The starting design was a 126-residue nanobody (VHH) set against a DUF4116 domain-containing protein from Clostridioides, or possibly a single domain of it. The nanobody had no reliably predicted place on the target.

Target sequence: MAVMRDGVALKHVKEQTSRICIEAVRQTGSALRYVKNQTKEICLIAVKENPYSIVYMKNQTPELCLIAVKQNGLALKFIIEQTDEICREALKQNKYAIRYVKDKDKYEKIFDIRYLKKQKDVNEVIAIKENGKWLFTIGCQRNITKDEFIRRIYNKGGGFDLKKGINVHRKIYLDFLNRFN

Starting nanobody: QVQLQESGGGLVQAGGSLRLSCAASGSTDDAVLYGWYRQAPGKEREFVAGINVAGITSYADSVKGRFTISRDNAKNTVYLQMNSLKPEDTAVYYCAVFILDPSGRSLSGFDFYEYWGQGTQVTVSS

A model of the two together, with the target as the first chain:
């Protein structure tokens, strides 16, 4: 069978039967990119195999989107229509999906997340409350404490950019911290 | 291993048009989403337009009806046609491509890679 290893062989198949398409997407969900007739059955199999397969779908129904984000909340990145239910399920699965939510303010309050969007020369900051503590993720620093985040803002080594010697955007990060009180 | 090169920026009077291009080089076979983003001075980077591998497009409300994203697969290039430009459209425009890990076996299970261009300045004068 020419389609057994990755879905690329589907690209060259003249008659794509349902059986051939199903076998391809069971082997790898990304084979969906080459399926000409994306039936509901084929899409369900693909998204259950790999939730990122949602990105290849010509019709992202709410049902398929929910299946995707319940398995991997980061699949929200590739969902065009973000309903309230889809956003909530994505954030239940993975709070870092907040990065991809279009209307962040509503969900920040519900899920104890604070998000500072990337600005010119200011890094994105994601803060998540776990076990009563706020943990901050910025650049390469994951889950640092509030005290460590503050220390880096004031550090002579540039905080989040050691070569600059001082965090030139300190006020923006301090204003962000005021949102936690 | 993807490099993105934006071009087509510049100075234009309000009501004018520009066409931005984003040429992708390197391994883009597994690219799943292309996007245009912009960042004005003192503002957050914001989404402008996107096109996925299935050809479905999405636009920010502020640009709907004025901007059109398109893709030329043969040239591995994404375009942003910007019509009826306003001073509020002044920003550095960035293109981005999102590529899924072709192995599917990453430690997190579902990794994708983000590649960004260096940006091109668009300035709309009144």
């Amino acid at each position: 069978m020419a389609v057994m290893r990755d879905g690329v062989a589907l690209k060259h198949v003249k008659e794509q039967t349902s059986r051939i398409c199903i076998e391809a997407v069971r082997q790898t969900g990304s084979a969906l990119r080459y399926v000409k007739n994306q039936t509901k059955e084929i899409c369900l199999i693909a998204v259950k195999e790999n939730p990122y397969s949602i990105v290849y779908m010509k019709n992202q129904t709410p049902e398929l989107c929910l299946i995707a984000v319940k398995q991997n909340g980061l699949a929200l990145k590739f969902i065009i229509e973000q309903t309230d239910e889809i956003c909530r399920e994505a954030l239940k699965q993975n709070k870092y999906a907040i990065r991809y939510v279009k209307d962040k303010d509503k969900y920040e309050k519900i899920f104890d997340i604070r998000y500072l969007k990337k600005q010119k020369d200011v890094n994105e900051v994601i803060a998540i409350k776990e076990n009563g503590k706020w943990l901050f993720t910025i650049g390469c620093q994951r889950n640092i404490t509030k005290d460590e985040f503050i220390r880096r803002i004031y550090n002579k080594g540039g905080g989040f950019d050691l070569k600059k010697g001082i965090n030139v955007h300190r006020k923006i990060y301090l204003d962000f911290l005021n949102r936690f009180n | 291993q993807v490099q993105l090169q934006e071009s087509g920026g510049g100075l234009v009077q309000a009501g004018g048009s520009l066409r931005l291009s984003c040429a992708a080089s390197g391994s883009t076979d597994d690219a799943v989403l292309y996007g245009w983003y912009r960042q004005a001075p003192g503002k957050e980077r914001e989404f402008v337009a996107g096109i996925n591998v299935a050809g479905i497009t999405s636009y920010a409300d502020s640009v709907k009806g004025r901007f059109t994203i398109s893709r030329d697969n043969a040239k591995n290039t994404v375009y942003l046609q910007m019509n009826s430009l306003k001073p509020e459209d002044t920003a550095v425009y960035y293109c981005a491509v999102f590529i899924l890990d072709p192995s599917g076996r990453s430690l997190s299970g579902f990794d994708f890679y983000e590649y960004w261009g260096q940006g091109t300045q668009v300035t709309v004068s009144s």

Residues are numbered sequentially along each chain, not by an antibody scheme. All structures and outcomes were computed rather than measured, each effect coming from a comparison of predicted interfaces.

## Design 1: position 100

The first edit changed the nanobody's leucine 100 to tyrosine, in CDR3. Without a settled pose, the leucine had no assignable partners. The design was a poorer predicted binder and was dropped. The larger aromatic side chain left the placement just as uncertain.

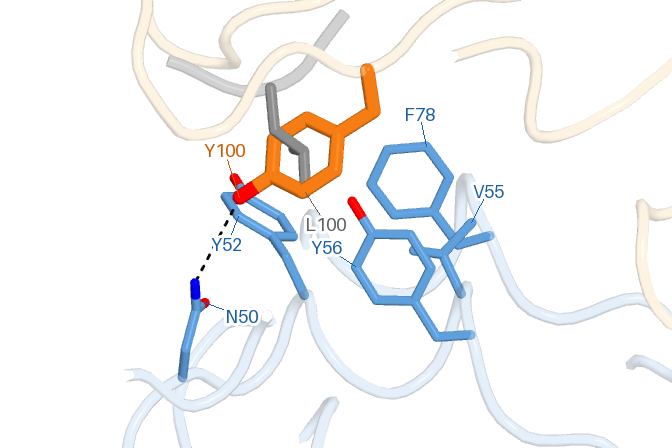
Leucine 100 to tyrosine, with the old side chain gray, the new one orange, and target residues including Tyr52, Tyr56 and Phe78 blue. Only one of the repeated predictions is pictured each time, with dashes for its possible hydrogen bonds; the description keeps to bonds found in a majority of the models.

## Design 2: position 58

In CDR2, serine 58 to tyrosine replaced a small polar residue that also lacked known partners. Computed binding went down. No dependable pose emerged, so contacts could not explain the loss.

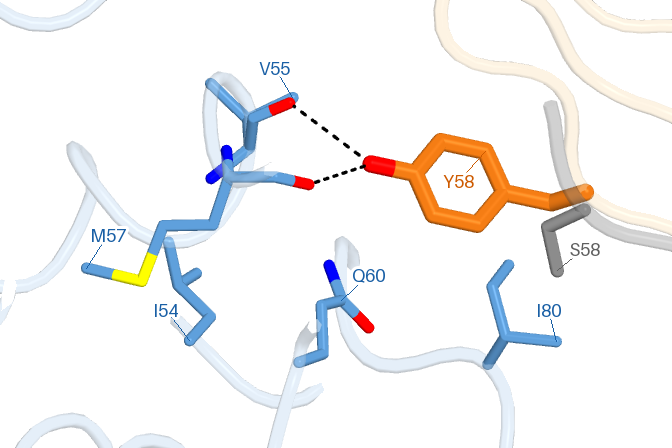
Serine 58 to tyrosine near target Val55, Gln60 and Ile80, with the old binder overlaid on the new pose.

## Design 3: position 54

Alanine 54 to glycine removed a CDR2 methyl group with no established contacts. This made a poorer predicted binder, still without a clear site. Glycine can loosen a loop, though that cause was only a guess.

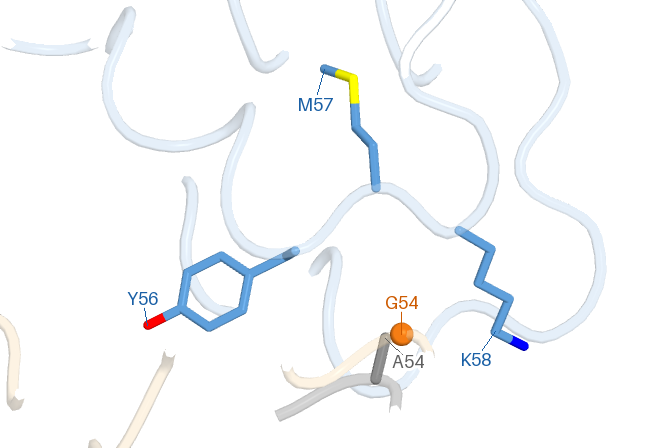
Alanine 54 to glycine, with target Tyr56, Met57 and Lys58.

## Design 4: position 56

Isoleucine 56 to glutamate put a charge in place of a hydrophobic CDR2 residue whose partners were undefined. Computed binding fell, and the pose remained too uncertain to say why.

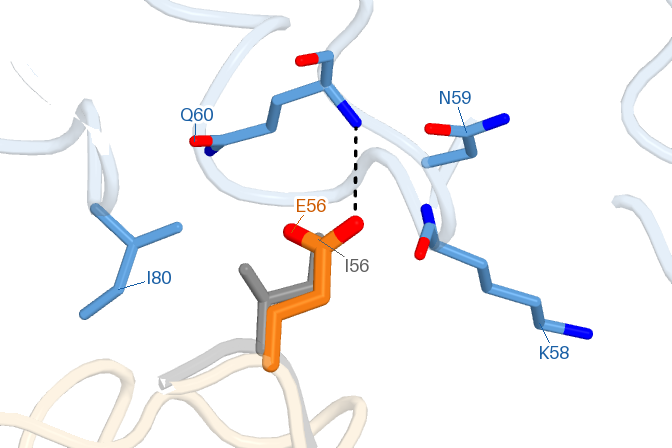
Isoleucine 56 to glutamate near target Lys58, Gln60 and Ile80, with the old binder overlaid on the new pose.

## Design 5: position 32

Valine 32 to threonine, in CDR1, kept the branched shape but exchanged a methyl for a hydroxyl. The valine had no trustworthy contacts. The result was a poorer predicted binder with no settled pose, and the starting design remained the incumbent, the best so far.

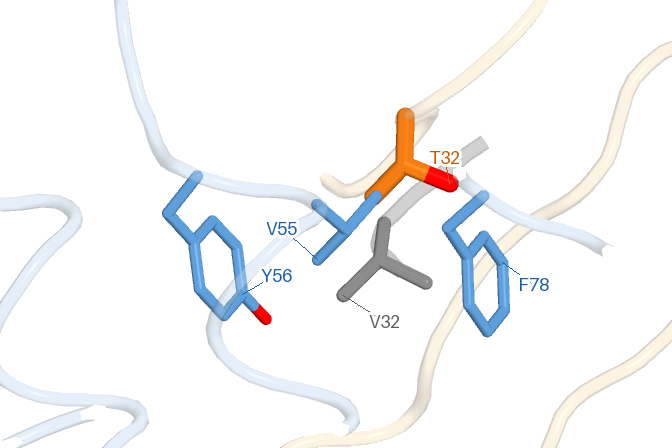
Valine 32 to threonine, with target Val55, Tyr56 and Phe78.

## Design 6: position 98

Phenylalanine 98 to aspartate replaced a CDR3 ring, again without assignable partners, with a short acid. Computed binding went up sharply, and this design became the incumbent. The nanobody now had a defined pose, in which Asp98 formed a salt bridge with target Lys77 and rested against target Phe78. Pairing with the lysine probably anchored the loop, and losing the bulky ring may also have made room.

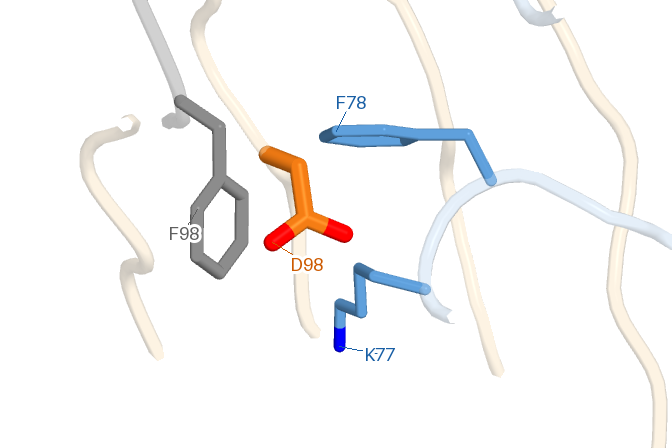
Phenylalanine 98 to aspartate, with target Lys77 and Phe78.

## Design 7: position 30

Aspartate 30 to threonine removed a CDR1 charge that had formed a salt bridge with target Arg33. Computed binding was essentially unchanged, and the incumbent stayed. Threonine only grazed the arginine, so the bridge apparently contributed little, as is common for pairs exposed to water.

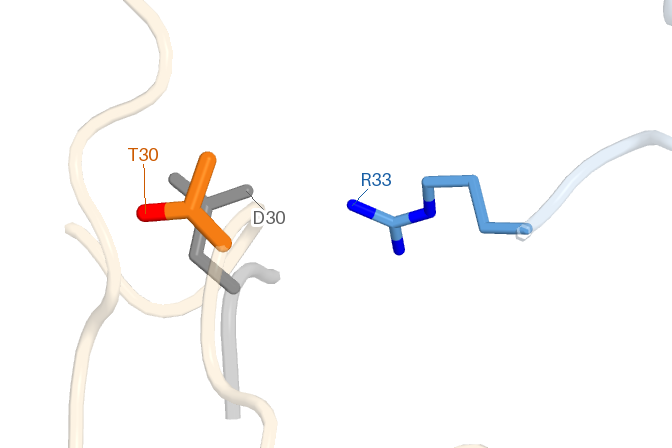
Aspartate 30 to threonine, with target Arg33.

## Design 8: position 98

Aspartate 98 to methionine put a flexible, neutral chain where the acid had paired with target Lys77 and touched Phe78. It was a far poorer predicted binder and was discarded. Methionine still lay against both residues, but the salt bridge was gone, the pose moved, and the nanobody's Leu100 lost contact with target Tyr52. Nonpolar contact here seemed no substitute for charge.

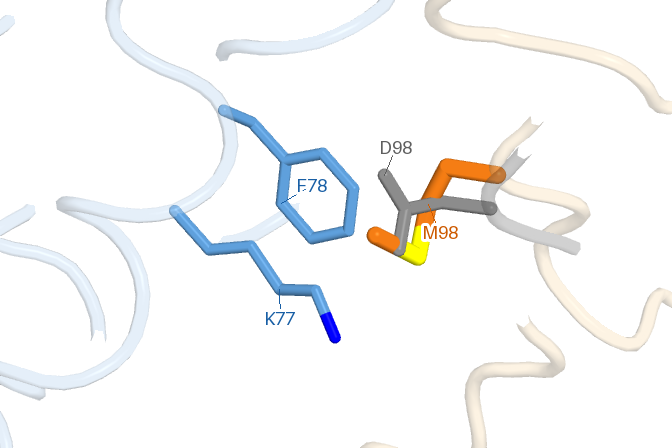
Aspartate 98 to methionine, with target Lys77 and Phe78.

## Design 9: position 98

Aspartate 98 to glutamate lengthened the same partner of target Lys77 and Phe78 by one methylene. Computed binding went down, so aspartate was retained. Glutamate kept the salt bridge and touched both residues, but the nanobody's Leu33 came away from Phe78. Taken with phenylalanine and methionine, this suggested that the position needed both a negative charge and a short reach.

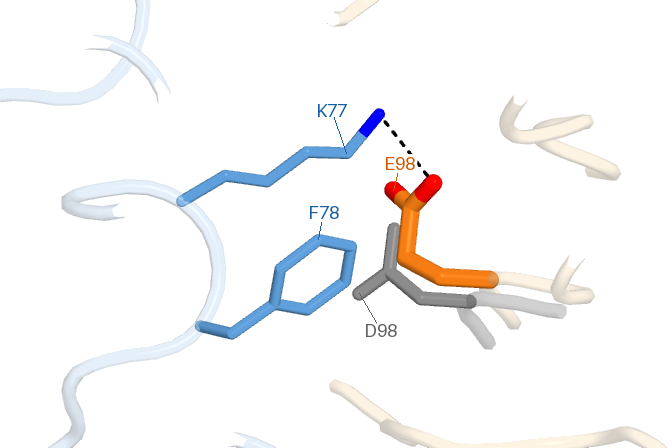
Aspartate 98 to glutamate, with target Lys77 and Phe78.

## Design 10: position 110

Phenylalanine 110 to glutamate altered a CDR3 residue that had no persistent contact with the target. The design was a better predicted binder and took over as incumbent. Glutamate found no lasting partner either, and the nanobody's Leu100 lost its contact with target Tyr56, so the contacts did not explain the gain. A longer-range attraction to basic target residues was one possibility.

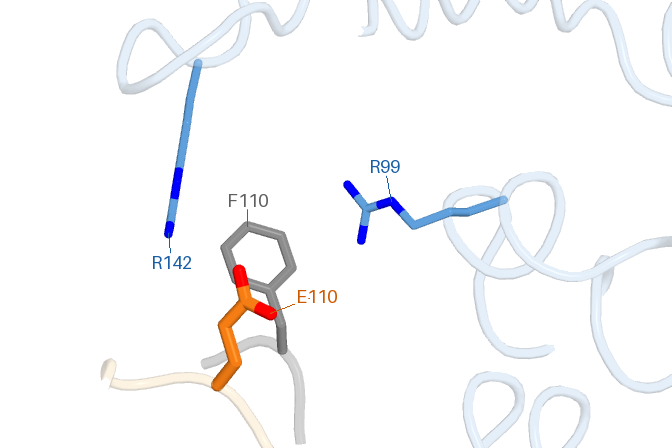
Phenylalanine 110 to glutamate, with target Arg99 and Arg142.

## Design 11: position 100

Leucine 100 to aspartate placed an acid where the leucine had leaned on target Tyr52. Computed binding dropped steeply, and leucine stayed. The aspartate made a salt bridge with target Arg33 and a hydrogen bond to target Tyr56, but the nanobody shifted. Its Phe47 met target Lys102, and its Asn52 and Ser58 engaged target Ile80. Meanwhile its Asp111 lost both its hydrogen bond and its packing with target Tyr52, and its Phe112 left Lys77. The new contacts apparently could not repay the disruption of CDR3's hold.

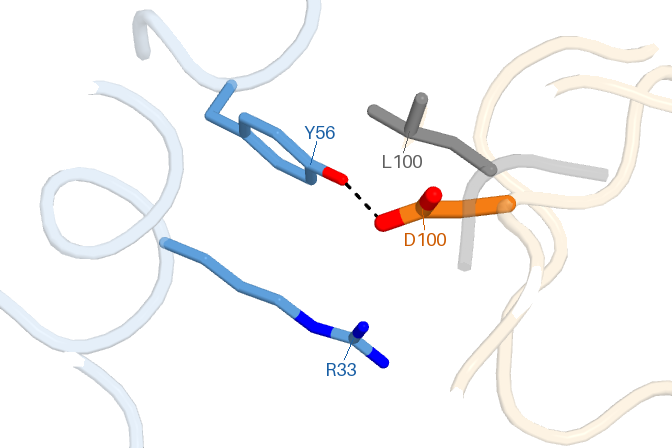
Leucine 100 to aspartate near target Arg33 and Tyr56, with the old binder overlaid on the new pose.

## Design 12: position 52

Asparagine 52 to leucine changed a polar CDR2 residue that had only brushed target Val55, Gln60 and Ile80. Computed binding rose, making this the new incumbent. Leucine settled against target Phe78 and Ile80, a hydrophobic patch that probably suited it better than an amide. Elsewhere the nanobody's Glu44 reached target Gln119, its Ala54 met target Tyr56 and its Asp98 nestled against Lys77, while its Ile56 let go of target Lys58.

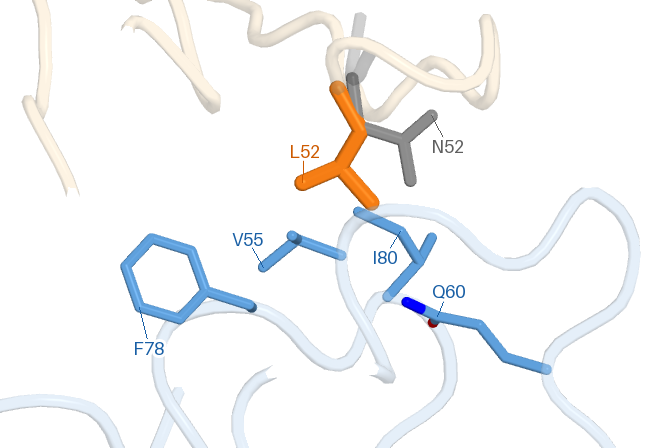
Asparagine 52 to leucine, with target Val55, Gln60, Phe78 and Ile80.

## Design 13: position 29

Aspartate 29 to glutamate extended a CDR1 residue that had formed a backbone hydrogen bond with target Arg33. The design was neither a better nor a poorer predicted binder, and was not kept. The bond survived, as might be expected of a backbone interaction. The nanobody's Ile56 regained target Lys58, while its Glu44 lost target Gln119.

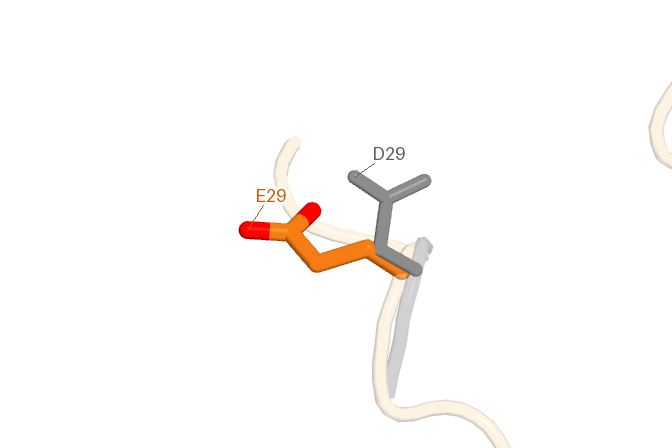
Aspartate 29 to glutamate, with no target residue near enough to be drawn.

## Design 14: position 112

Phenylalanine 112 to isoleucine removed a CDR3 ring that had sat among target Tyr52, Lys77, Phe78 and Tyr100. Computed binding held about level, and the incumbent stood. Isoleucine kept those partners except Tyr100. The nanobody's Leu107 gained a backbone hydrogen bond with target Asn94, while its Asp98 and Asp111 lost packing against target Lys77 and Tyr52, respectively. An aromatic ring seemed dispensable if hydrophobic bulk remained.

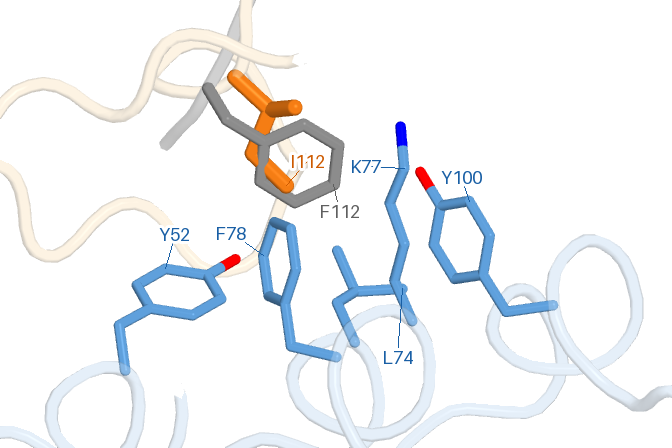
Phenylalanine 112 to isoleucine, with target Tyr52, Leu74, Lys77, Phe78 and Tyr100.

## Design 15: position 112

Phenylalanine 112 to tryptophan enlarged the ring lying against target Tyr52, Lys77, Phe78 and Tyr100. This gave a comparable predicted binder, so phenylalanine remained. Tryptophan kept those contacts and added target Leu74, while the nanobody's Glu110 gained a salt bridge with target Arg99 and a hydrogen bond to target Tyr100. The site appeared to accept hydrophobic side chains of varied size without rewarding extra contact.

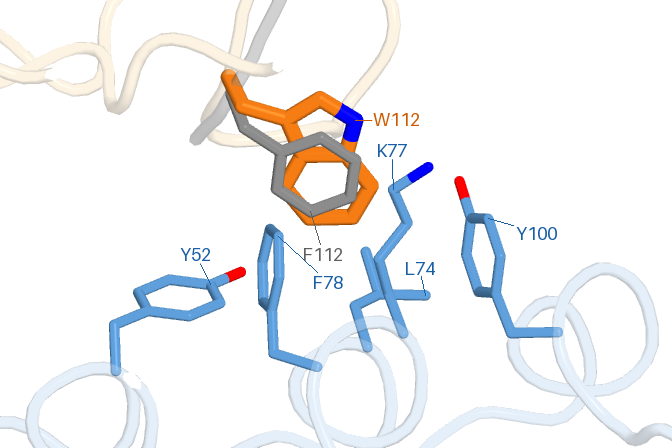
Phenylalanine 112 to tryptophan, with target Tyr52, Leu74, Lys77, Phe78 and Tyr100.

## The resulting nanobody

The best overall was design 12, which carried phenylalanine 98 to aspartate, phenylalanine 110 to glutamate and asparagine 52 to leucine. It was a far better predicted binder than the start, with a confidently modelled interface.

Final sequence: QVQLQESGGGLVQAGGSLRLSCAASGSTDDAVLYGWYRQAPGKEREFVAGILVAGITSYADSVKGRFTISRDNAKNTVYLQMNSLKPEDTAVYYCAVDILDPSGRSLSGEDFYEYWGQGTQVTVSS

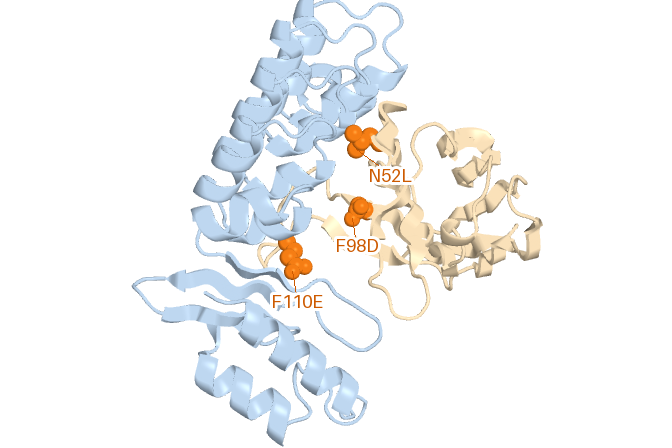
The whole final complex, with the target pale blue, the nanobody pale orange, and side chains differing from the start as orange spheres.

## What the target wanted

The modelled interface centred on the target's helical residues Tyr52, Lys77 and Phe78, flanked by Tyr56 and the loop residue Ile80. Above all, the predictions favored a short acid at nanobody position 98, facing Lys77. They also favored leucine at nanobody position 52 against Phe78 and Ile80, leucine at 100 against target Tyr52, and glutamate over phenylalanine at 110, for unclear reasons. At 112, phenylalanine, isoleucine and tryptophan served about equally.

The nanobody's Val32 and Leu33 also covered Phe78, its Asp111 hydrogen-bonded to target Tyr52 and Asn72, and its Glu114 paired with Lys77, although none was edited in the settled pose. Near target Arg33, the edits at nanobody positions 29 and 30 mattered little.

The predictions argued against a longer or uncharged residue at nanobody position 98 and against aspartate at 100. A new salt bridge was a poor trade when it came at the cost of CDR3's grip on target Tyr52 and Lys77.